The target was a TRASH domain-containing protein from Sulfolobaceae, possibly a single domain of it.

Target sequence: MQDPVCKMEVENTTPYRINYRGITYYFCSKGCLDEFKKNLTKYVSPADLNKKIDVKIVYCRPCKYMDRALNLARDILSYFEEVNVELVQGDRGILDIYVNDELVFSRYIEKRFPESEEILKSIGQKLQLARQS

Starting antibody Fv, numbered sequentially along each chain: VH: EVQLVESGGGLVQPGGSLRLSCAASGYTLSDYRMHWVRQAPGKGLEWVGYNYLSRGSTNYNEKFKGRFTISSDKSKNTAYLQMNSLRAEDTAVYYCSRFDSGTGFDYWGQGTLVTVSS VL: DIQMTQSPSSLSASVGDRVTITCRASQAVSFFFAWYQQKPGKAPKLLIYSADTLQTGVPSRFSGSGSGTDFTLTISSLQPEDFATYYCQERYGTTFTFGQGTKVEIK

Predicted complex (target, then binder):
Amino acid sequence: MQDPVCKMEVENTTPYRINYRGITYYFCSKGCLDEFKKNLTKYVSPADLNKKIDVKIVYCRPCKYMDRALNLARDILSYFEEVNVELVQGDRGILDIYVNDELVFSRYIEKRFPESEEILKSIGQKLQLARQS
Amino acid sequence: EVQLVESGGGLVQPGGSLRLSCAASGYTLSDYRMHWVRQAPGKGLEWVGYNYLSRGSTNYNEKFKGRFTISSDKSKNTAYLQMNSLRAEDTAVYYCSRFDSGTGFDYWGQGTLVTVSS
Amino acid sequence: DIQMTQSPSSLSASVGDRVTITCRASQAVSFFFAWYQQKPGKAPKLLIYSADTLQTGVPSRFSGSGSGTDFTLTISSLQPEDFATYYCQERYGTTFTFGQGTKVEIK
Repeated sequence: MQDPVCKMEVENTTPYRINYRGITYYFCSKGCLDEFKKNLTKYVSPADLNKKIDVKIVYCRPCKYMDRALNLARDILSYFEEVNVELVQGDRGILDIYVNDELVFSRYIEKRFPESEEILKSIGQKLQLARQS
Repeated sequence: EVQLVESGGGLVQPGGSLRLSCAASGYTLSDYRMHWVRQAPGKGLEWVGYNYLSRGSTNYNEKFKGRFTISSDKSKNTAYLQMNSLRAEDTAVYYCSRFDSGTGFDYWGQGTLVTVSS
Repeated sequence: DIQMTQSPSSLSASVGDRVTITCRASQAVSFFFAWYQQKPGKAPKLLIYSADTLQTGVPSRFSGSGSGTDFTLTISSLQPEDFATYYCQERYGTTFTFGQGTKVEIK
């Protein structure tokens, strides 16, 4: 593993690490870790970021939407190996789905729950657009 | 531009083994699933399986499980299909193809012929 | 496992004809549905993905439609370069299935 700040080789057992958008970065020291966190755009390659699709599901935990969010995440991961899914607890009836920071579904807006197929379609369309540029 | 070139086909006896190569250029192999698809003479396309190097995942058509192994070498930007215990019915042109999850099999190699005969 | 059945398995047509090829899945499938063209001695070429979307560089005379179990490829006015074999393809999770093919021949 190479520390992206100082370029030193480090072992994957180092306690100084961070995961950013599905990529784990390893550091020789807390100083390099802190520098990376402060200056992400300096050290993270645009090509590495473009290799990943991030899906974020924000779901109301008190509303018992967790099972819906988990089922959706499982369906997404079953169809797309290049996608990472982040589940974020919220409240007040939220069920929002983001693909690369763009909102693709909101229970507040649609006034219903999403079906897996429509979310899978949205992810596929984002992948098509990202690959074409 | 994206190019895929298969090699390693040829004549082999039943029960033999053969390793096919798929050299990729114009993109980084690990960014996409690399599939193998075969076509027996006069027949249709048959999906063999894929490797996705970035995730370390490999999936096979159940028909080939245990006999065929799909792998990749990141440093050579090359995918491999290891075929063991070959049978006459494995005679086919073998293609490699890049799979884009947003579209489909968008780039294919020219194919390499494997003939399994006594 | 999903089985894909194309109809017809072959057809003869003249330049200018409207050609329709159908594909039926053994169970309902997602919109991740594609059509490929293959000429003799050549690798397949992606024509249509997501059931109805043309791949870049594919002529507008090709179109796709369908949902659920039934999908259709249409060539509105057949050209000499369209004589080929056409395959539908579906995916379910991480598994992939092609139809058996439809050969389009000159009449």

All structures and binding effects described here came from computation rather than measurement.

## Step 1: VH Y50S

VH Y50, in CDR-H2, lay against target E81 and hydrogen-bonded to it. Replacing it with serine was expected to reduce affinity. The variant could not be placed reliably on the target. Serine keeps a hydroxyl, but was probably too short to reach the glutamate.

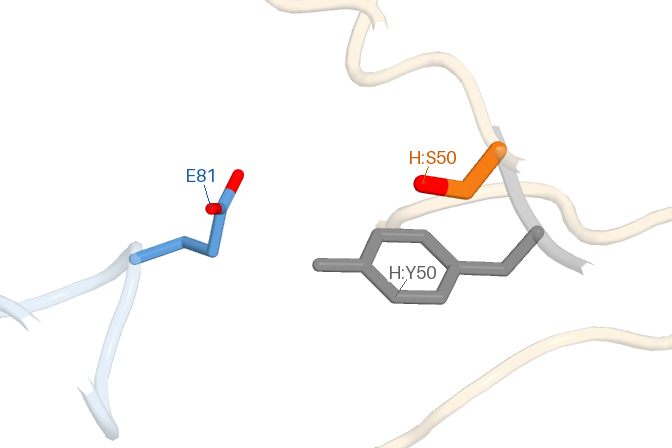
VH Y50S near target E81, with the old side chain in gray, the new one in orange and target residues in blue. Only one of the repeated predictions is pictured each time, with dashes for its possible hydrogen bonds; the discussion ignores those that don't recur across predictions.

## Step 2: VH S101K/G102K, VL F32Y

In CDR-H3, S101 touched target F80 and hydrogen-bonded to E82, while G102 grazed target G124 and Q128. VL F32, in CDR-L1, rested on target Y79, F80 and L120. Predicted binding was reduced, and the binding geometry was uncertain. Added charges or a hydroxyl may have suited this largely nonpolar surface poorly.

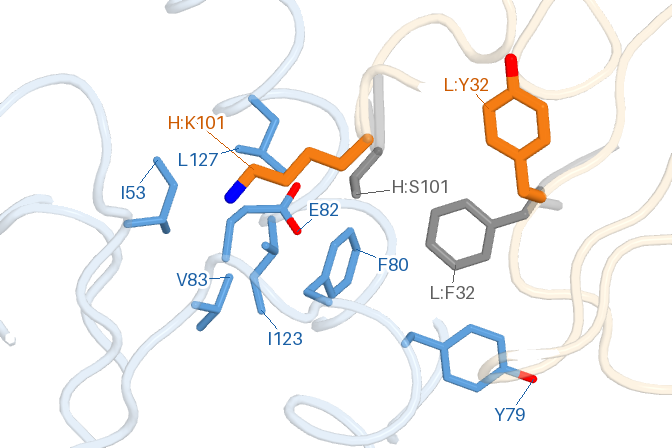
VH S101K and VL F32Y near target Y79, F80 and E82, overlaid on the earlier design's pose.

## Step 3: VH T103I, VL S50L

VH T103, in CDR-H3, contacted target Q128, and VL S50, in CDR-L2, had no stable partner. Together the changes left predicted binding about the same and were not kept. I103 still met target Q128, and L50 reached K121. VH Y52 gained a hydrogen bond to target E82 as VH R33 lost its salt bridge there, so gains and losses may have cancelled.

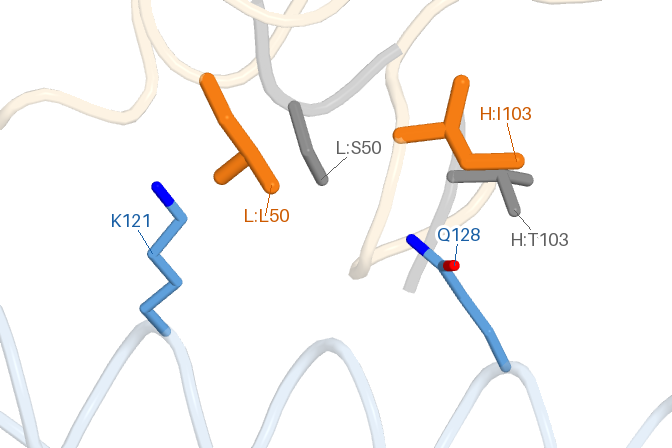
VH T103I and VL S50L beside target K121 and Q128.

## Step 4: VH R33K/S57G, VL F32H

VH R33, in CDR-H1, bonded to the backbone of target Y79, touched E81 and formed a salt bridge with E82. VH S57, in CDR-H2, hydrogen-bonded to target E81, and VL F32 covered the Y79/F80/L120 patch. This variant was expected to be a weaker binder, and its placement was unclear. Glycine removed a hydrogen-bonding hydroxyl and histidine made a hydrophobic ring polar; either could have been costly.

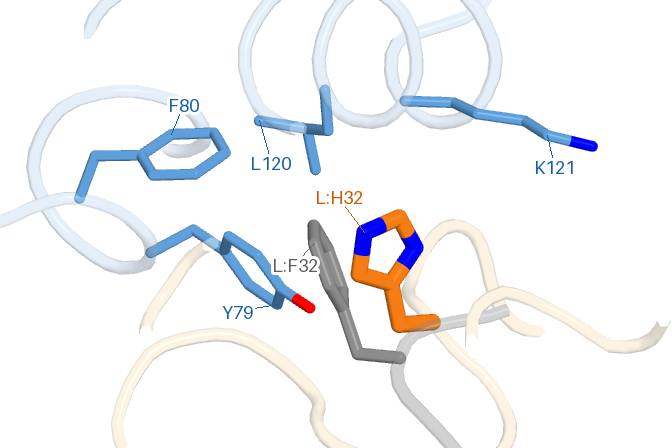
VL F32H beside target Y79, F80, L120 and K121.

## Step 5: VL F31Y/Y49D/G93L

VL F31, in CDR-L1, leaned on target L120 and K121. Framework Y49 only brushed target Q128, as G93 in CDR-L3 did target S78 and Y79. The combination was expected to reduce affinity. No dependable model of the complex emerged, and the earlier contacts did not reveal which change was responsible.

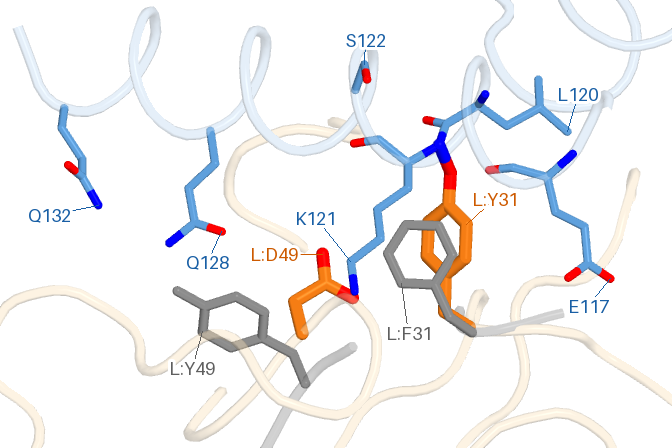
VL F31Y and Y49D near target L120, K121 and Q128.

## Step 6: VL Y92K

VL Y92, in CDR-L3, made only glancing contact with target Y79. With lysine here, predicted binding improved, making this the best design so far. K92 was equally peripheral. Elsewhere, VL S30 settled against target Y79 and VH Y52 hydrogen-bonded to E82, while VH R33 lost its E82 salt bridge and VH Y50 its packing on E81. The benefit seemed indirect, since lysine's own contacts did not explain it.

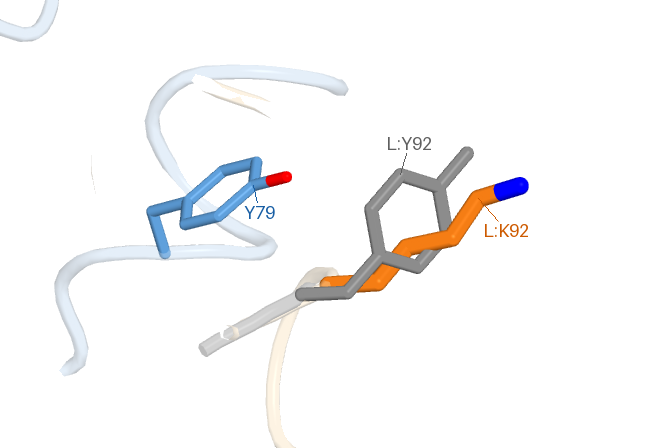
VL Y92K beside target Y79.

## Step 7: VH Y50H

VH Y50 still hydrogen-bonded to target E81. The histidine variant was expected to be a weaker binder than the best design so far, and lacked a well-defined pose. Histidine can donate a hydrogen bond, but like serine it is shorter than tyrosine, suggesting that reach mattered.

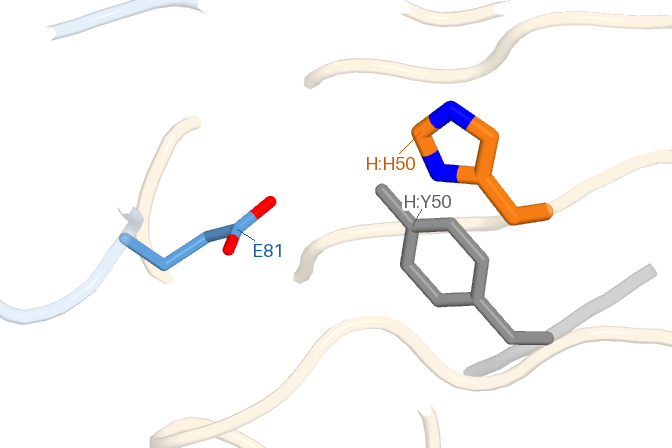
VH Y50H beside target E81.

## Step 8: VH S57N, VL S30N/F31R

VH S57 hydrogen-bonded to target E81. In CDR-L1, S30 touched target Y79, and F31 lay across target E117, L120 and K121. Predicted binding was greatly reduced, with no trustworthy structure to inspect. Arginine might have paired with target E117, but plausibly fared badly next to nonpolar L120 and positive K121. The asparagines could also have contributed.

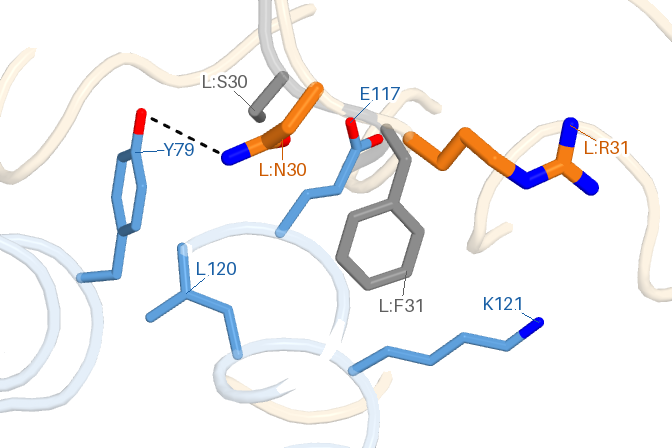
VL S30N and F31R near target Y79, E117, L120 and K121.

## Step 9: VH Y52S/S101H

VH Y52, in CDR-H2, covered target E81 and E82, and VH S101 touched target F80. Both hydrogen-bonded to target E82. The pair of changes was expected to reduce affinity, and the pose was unresolved. Serine gave up the broad ring at 52, and histidine may have been too bulky at 101, as lysine may have been earlier.

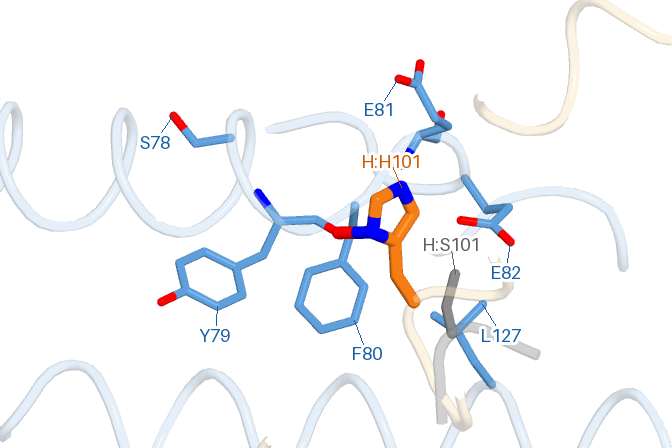
VH S101H near target F80, E81, E82 and L127.

## Step 10: VH R33K/G102I

VH R33 now formed a salt bridge with target E81, packed against it and bonded to the Y79 backbone. VH G102 hardly met target G124 and Q128. The result was expected to be a stronger binder, and both changes were carried forward.

The binder shifted on the target. K33 kept the E81 contacts but not the backbone bond, and I102 nestled against target G124, L127 and Q128. VH R55 gained a bond to the target E82 backbone, while VH Y52 lost its E82 hydrogen bond and VH D31 and Y32 released target R131. Isoleucine plausibly filled space over the helix that glycine had left empty, though neither change was tried alone.

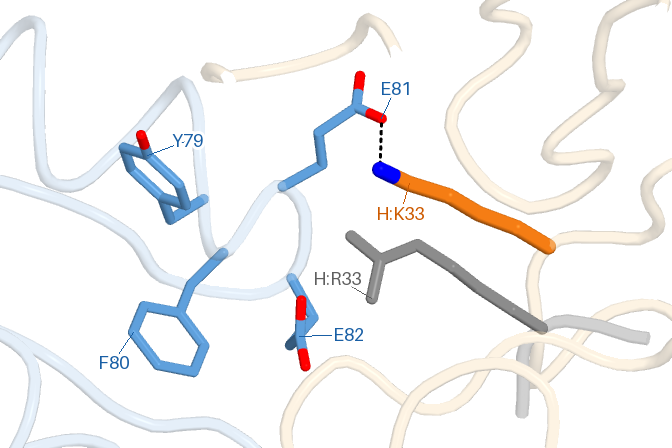
VH R33K beside target Y79, F80, E81 and E82.

## Step 11: VH Y52F, VL V29Y/F31L

VH Y52 rested on target E81. In CDR-L1, V29 had no lasting target contact, and F31 spanned target E117, L120 and K121. These changes were expected to enhance affinity, and all were retained.

Y29 hydrogen-bonded to target D75 and packed against Y79, E117 and L120. L31 preserved the old contacts and added a backbone bond to target E117, while F52 covered target E81 and E82. VH D31 and Y32 regained target R131, and VH D100 bonded to Q128, although VH K33, R55 and S101 each lost some contact with E81 or E82. The wider CDR-L1 footprint was a likely contributor, but the changes were not separated.

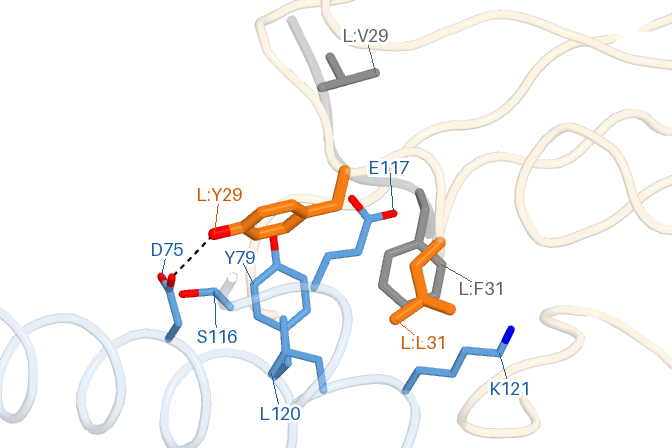
VL V29Y and F31L near target D75, Y79, E117, L120 and K121.

## Step 12: VH Y32W/F52K, VL L31R

VH Y32, in CDR-H1, lay against target R131, and VH F52 against E81 and E82. VL L31 sat on target E117, L120 and K121. A much weaker binder was expected, and its position on the target was uncertain. Although both new positive charges had glutamates nearby, they replaced nonpolar packing. Arginine at VL 31 had also featured in the large drop at step 8, making it a suspect.

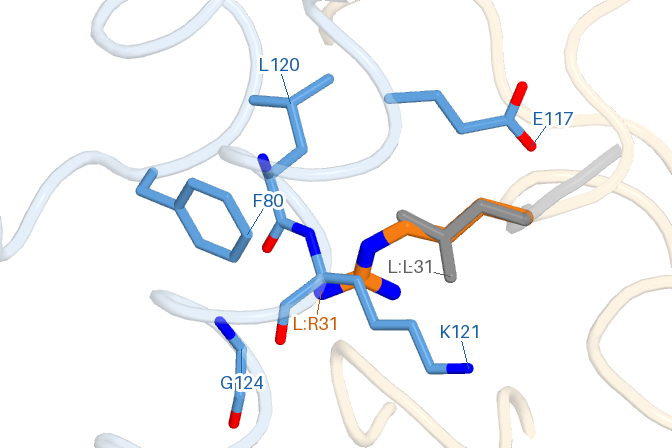
VL L31R near target E117, L120 and K121, overlaid on the earlier design's pose.

## Step 13: VH D31S

VH D31, in CDR-H1, hydrogen-bonded to target R131 through its own backbone. Predicted binding was essentially unchanged with serine, so the change was set aside. S31 made the same bond, which apparently did not depend on the side chain.

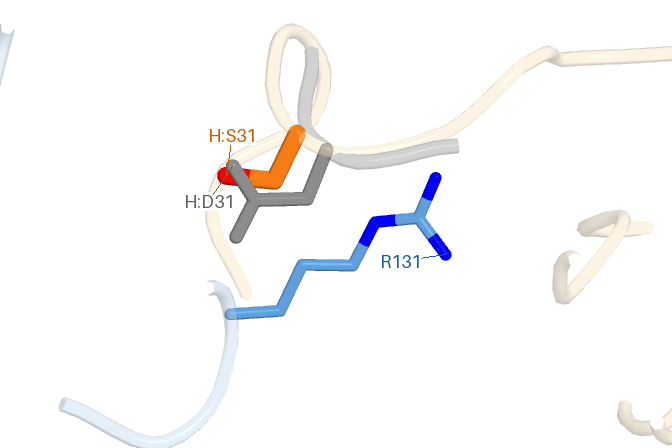
VH D31S beside target R131.

## Step 14: VH D31S/F99L/T103K

VH D31 held its backbone bond to target R131. In CDR-H3, F99 had no consistent target contact and T103 skimmed target Q128. Predicted binding improved, and this became the best design so far.

The new residues behaved much like the old ones. However, VH S101 moved from target F80 to G124 and L127, VH I102 reached Q125, and VH D100 lost a salt bridge with R131. As D31S alone had been neutral, F99L, T103K or both probably helped by reseating the loop along the helix.

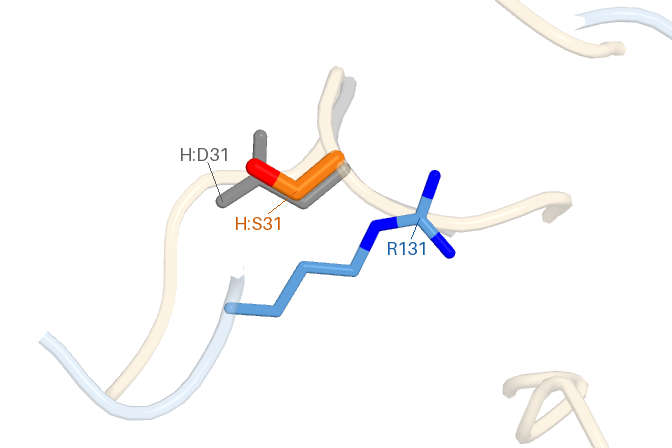
VH D31S, part of the combined change, beside target R131.

## Step 15: VL G93Y

VL G93 bonded through its backbone to target Y79. Tyrosine was expected to leave affinity roughly unchanged and was not adopted. Y93 hydrogen-bonded to target D75 and lay against S78 and Y79, and VL S30 bonded to target E117. Losing the original backbone bond and the packing of VH I102 on target Q128 may have offset these gains.

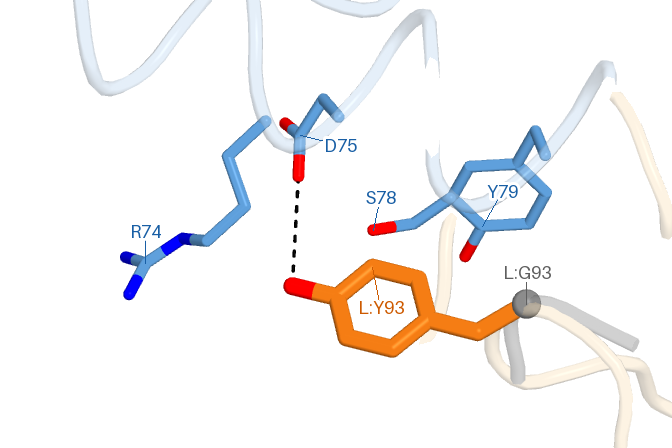
VL G93Y near target D75, S78 and Y79.

## Step 16: VH S31D, VL F32M

VH S31 made the backbone bond to target R131, and VL F32 remained on target Y79, F80 and L120. Predicted binding was sharply reduced, and no reliable pose was found. Aspartate and serine had been interchangeable at VH 31 in step 13, pointing to F32M as the likelier cause. Flexible methionine may have been a poor substitute for a flat, nonpolar ring against the target's aromatics.

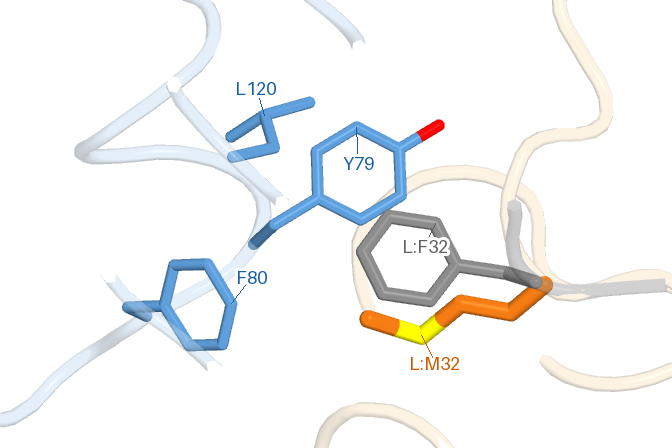
VL F32M near target Y79, F80 and L120, overlaid on the earlier design's pose.

## The final design

The best design overall came from step 14 and carried VH D31S/R33K/Y52F/F99L/G102I/T103K and VL V29Y/F31L/Y92K. It was expected to be a much stronger binder than the starting design, and its interface was modelled with confidence.

Final sequence: VH: EVQLVESGGGLVQPGGSLRLSCAASGYTLSSYKMHWVRQAPGKGLEWVGYNFLSRGSTNYNEKFKGRFTISSDKSKNTAYLQMNSLRAEDTAVYYCSRLDSIKGFDYWGQGTLVTVSS VL: DIQMTQSPSSLSASVGDRVTITCRASQAYSLFFAWYQQKPGKAPKLLIYSADTLQTGVPSRFSGSGSGTDFTLTISSLQPEDFATYYCQERKGTTFTFGQGTKVEIK

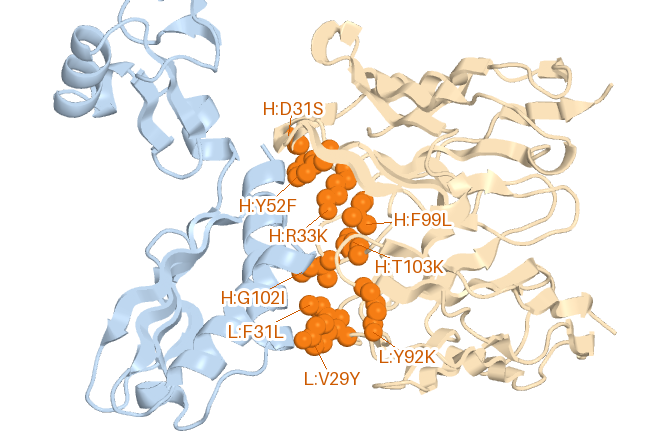
The final complex, with the target in pale blue, the binder in pale orange and side chains that differ from the start as orange spheres.

## What the target wants from a binder

On the target's Y79/F80/L120 patch, the predictions favored phenylalanine at VL 32, flanked by nonpolar leucine at VL 31 and tyrosine at VL 29 reaching to target D75. VL R91 and G93 added hydrogen bonds to target Y79.

Around target E81, they favored a positive charge at VH 33, hydrogen bonds from VH Y50, R55 and S57, and an aromatic ring at VH 52. Along the helix from target G124 to R131, they favored a small residue at VH 101 and a hydrophobic one at VH 102, with VH D100 bonding to Q128 and VH Y32 against R131.

The clearest thing to avoid was a shorter side chain at VH 50. Predicted binding also fell whenever VL F32 or VH S57 was replaced, VL 31 became arginine, VH 52 lost its ring or VH 101 grew larger, though these were tested only alongside other changes.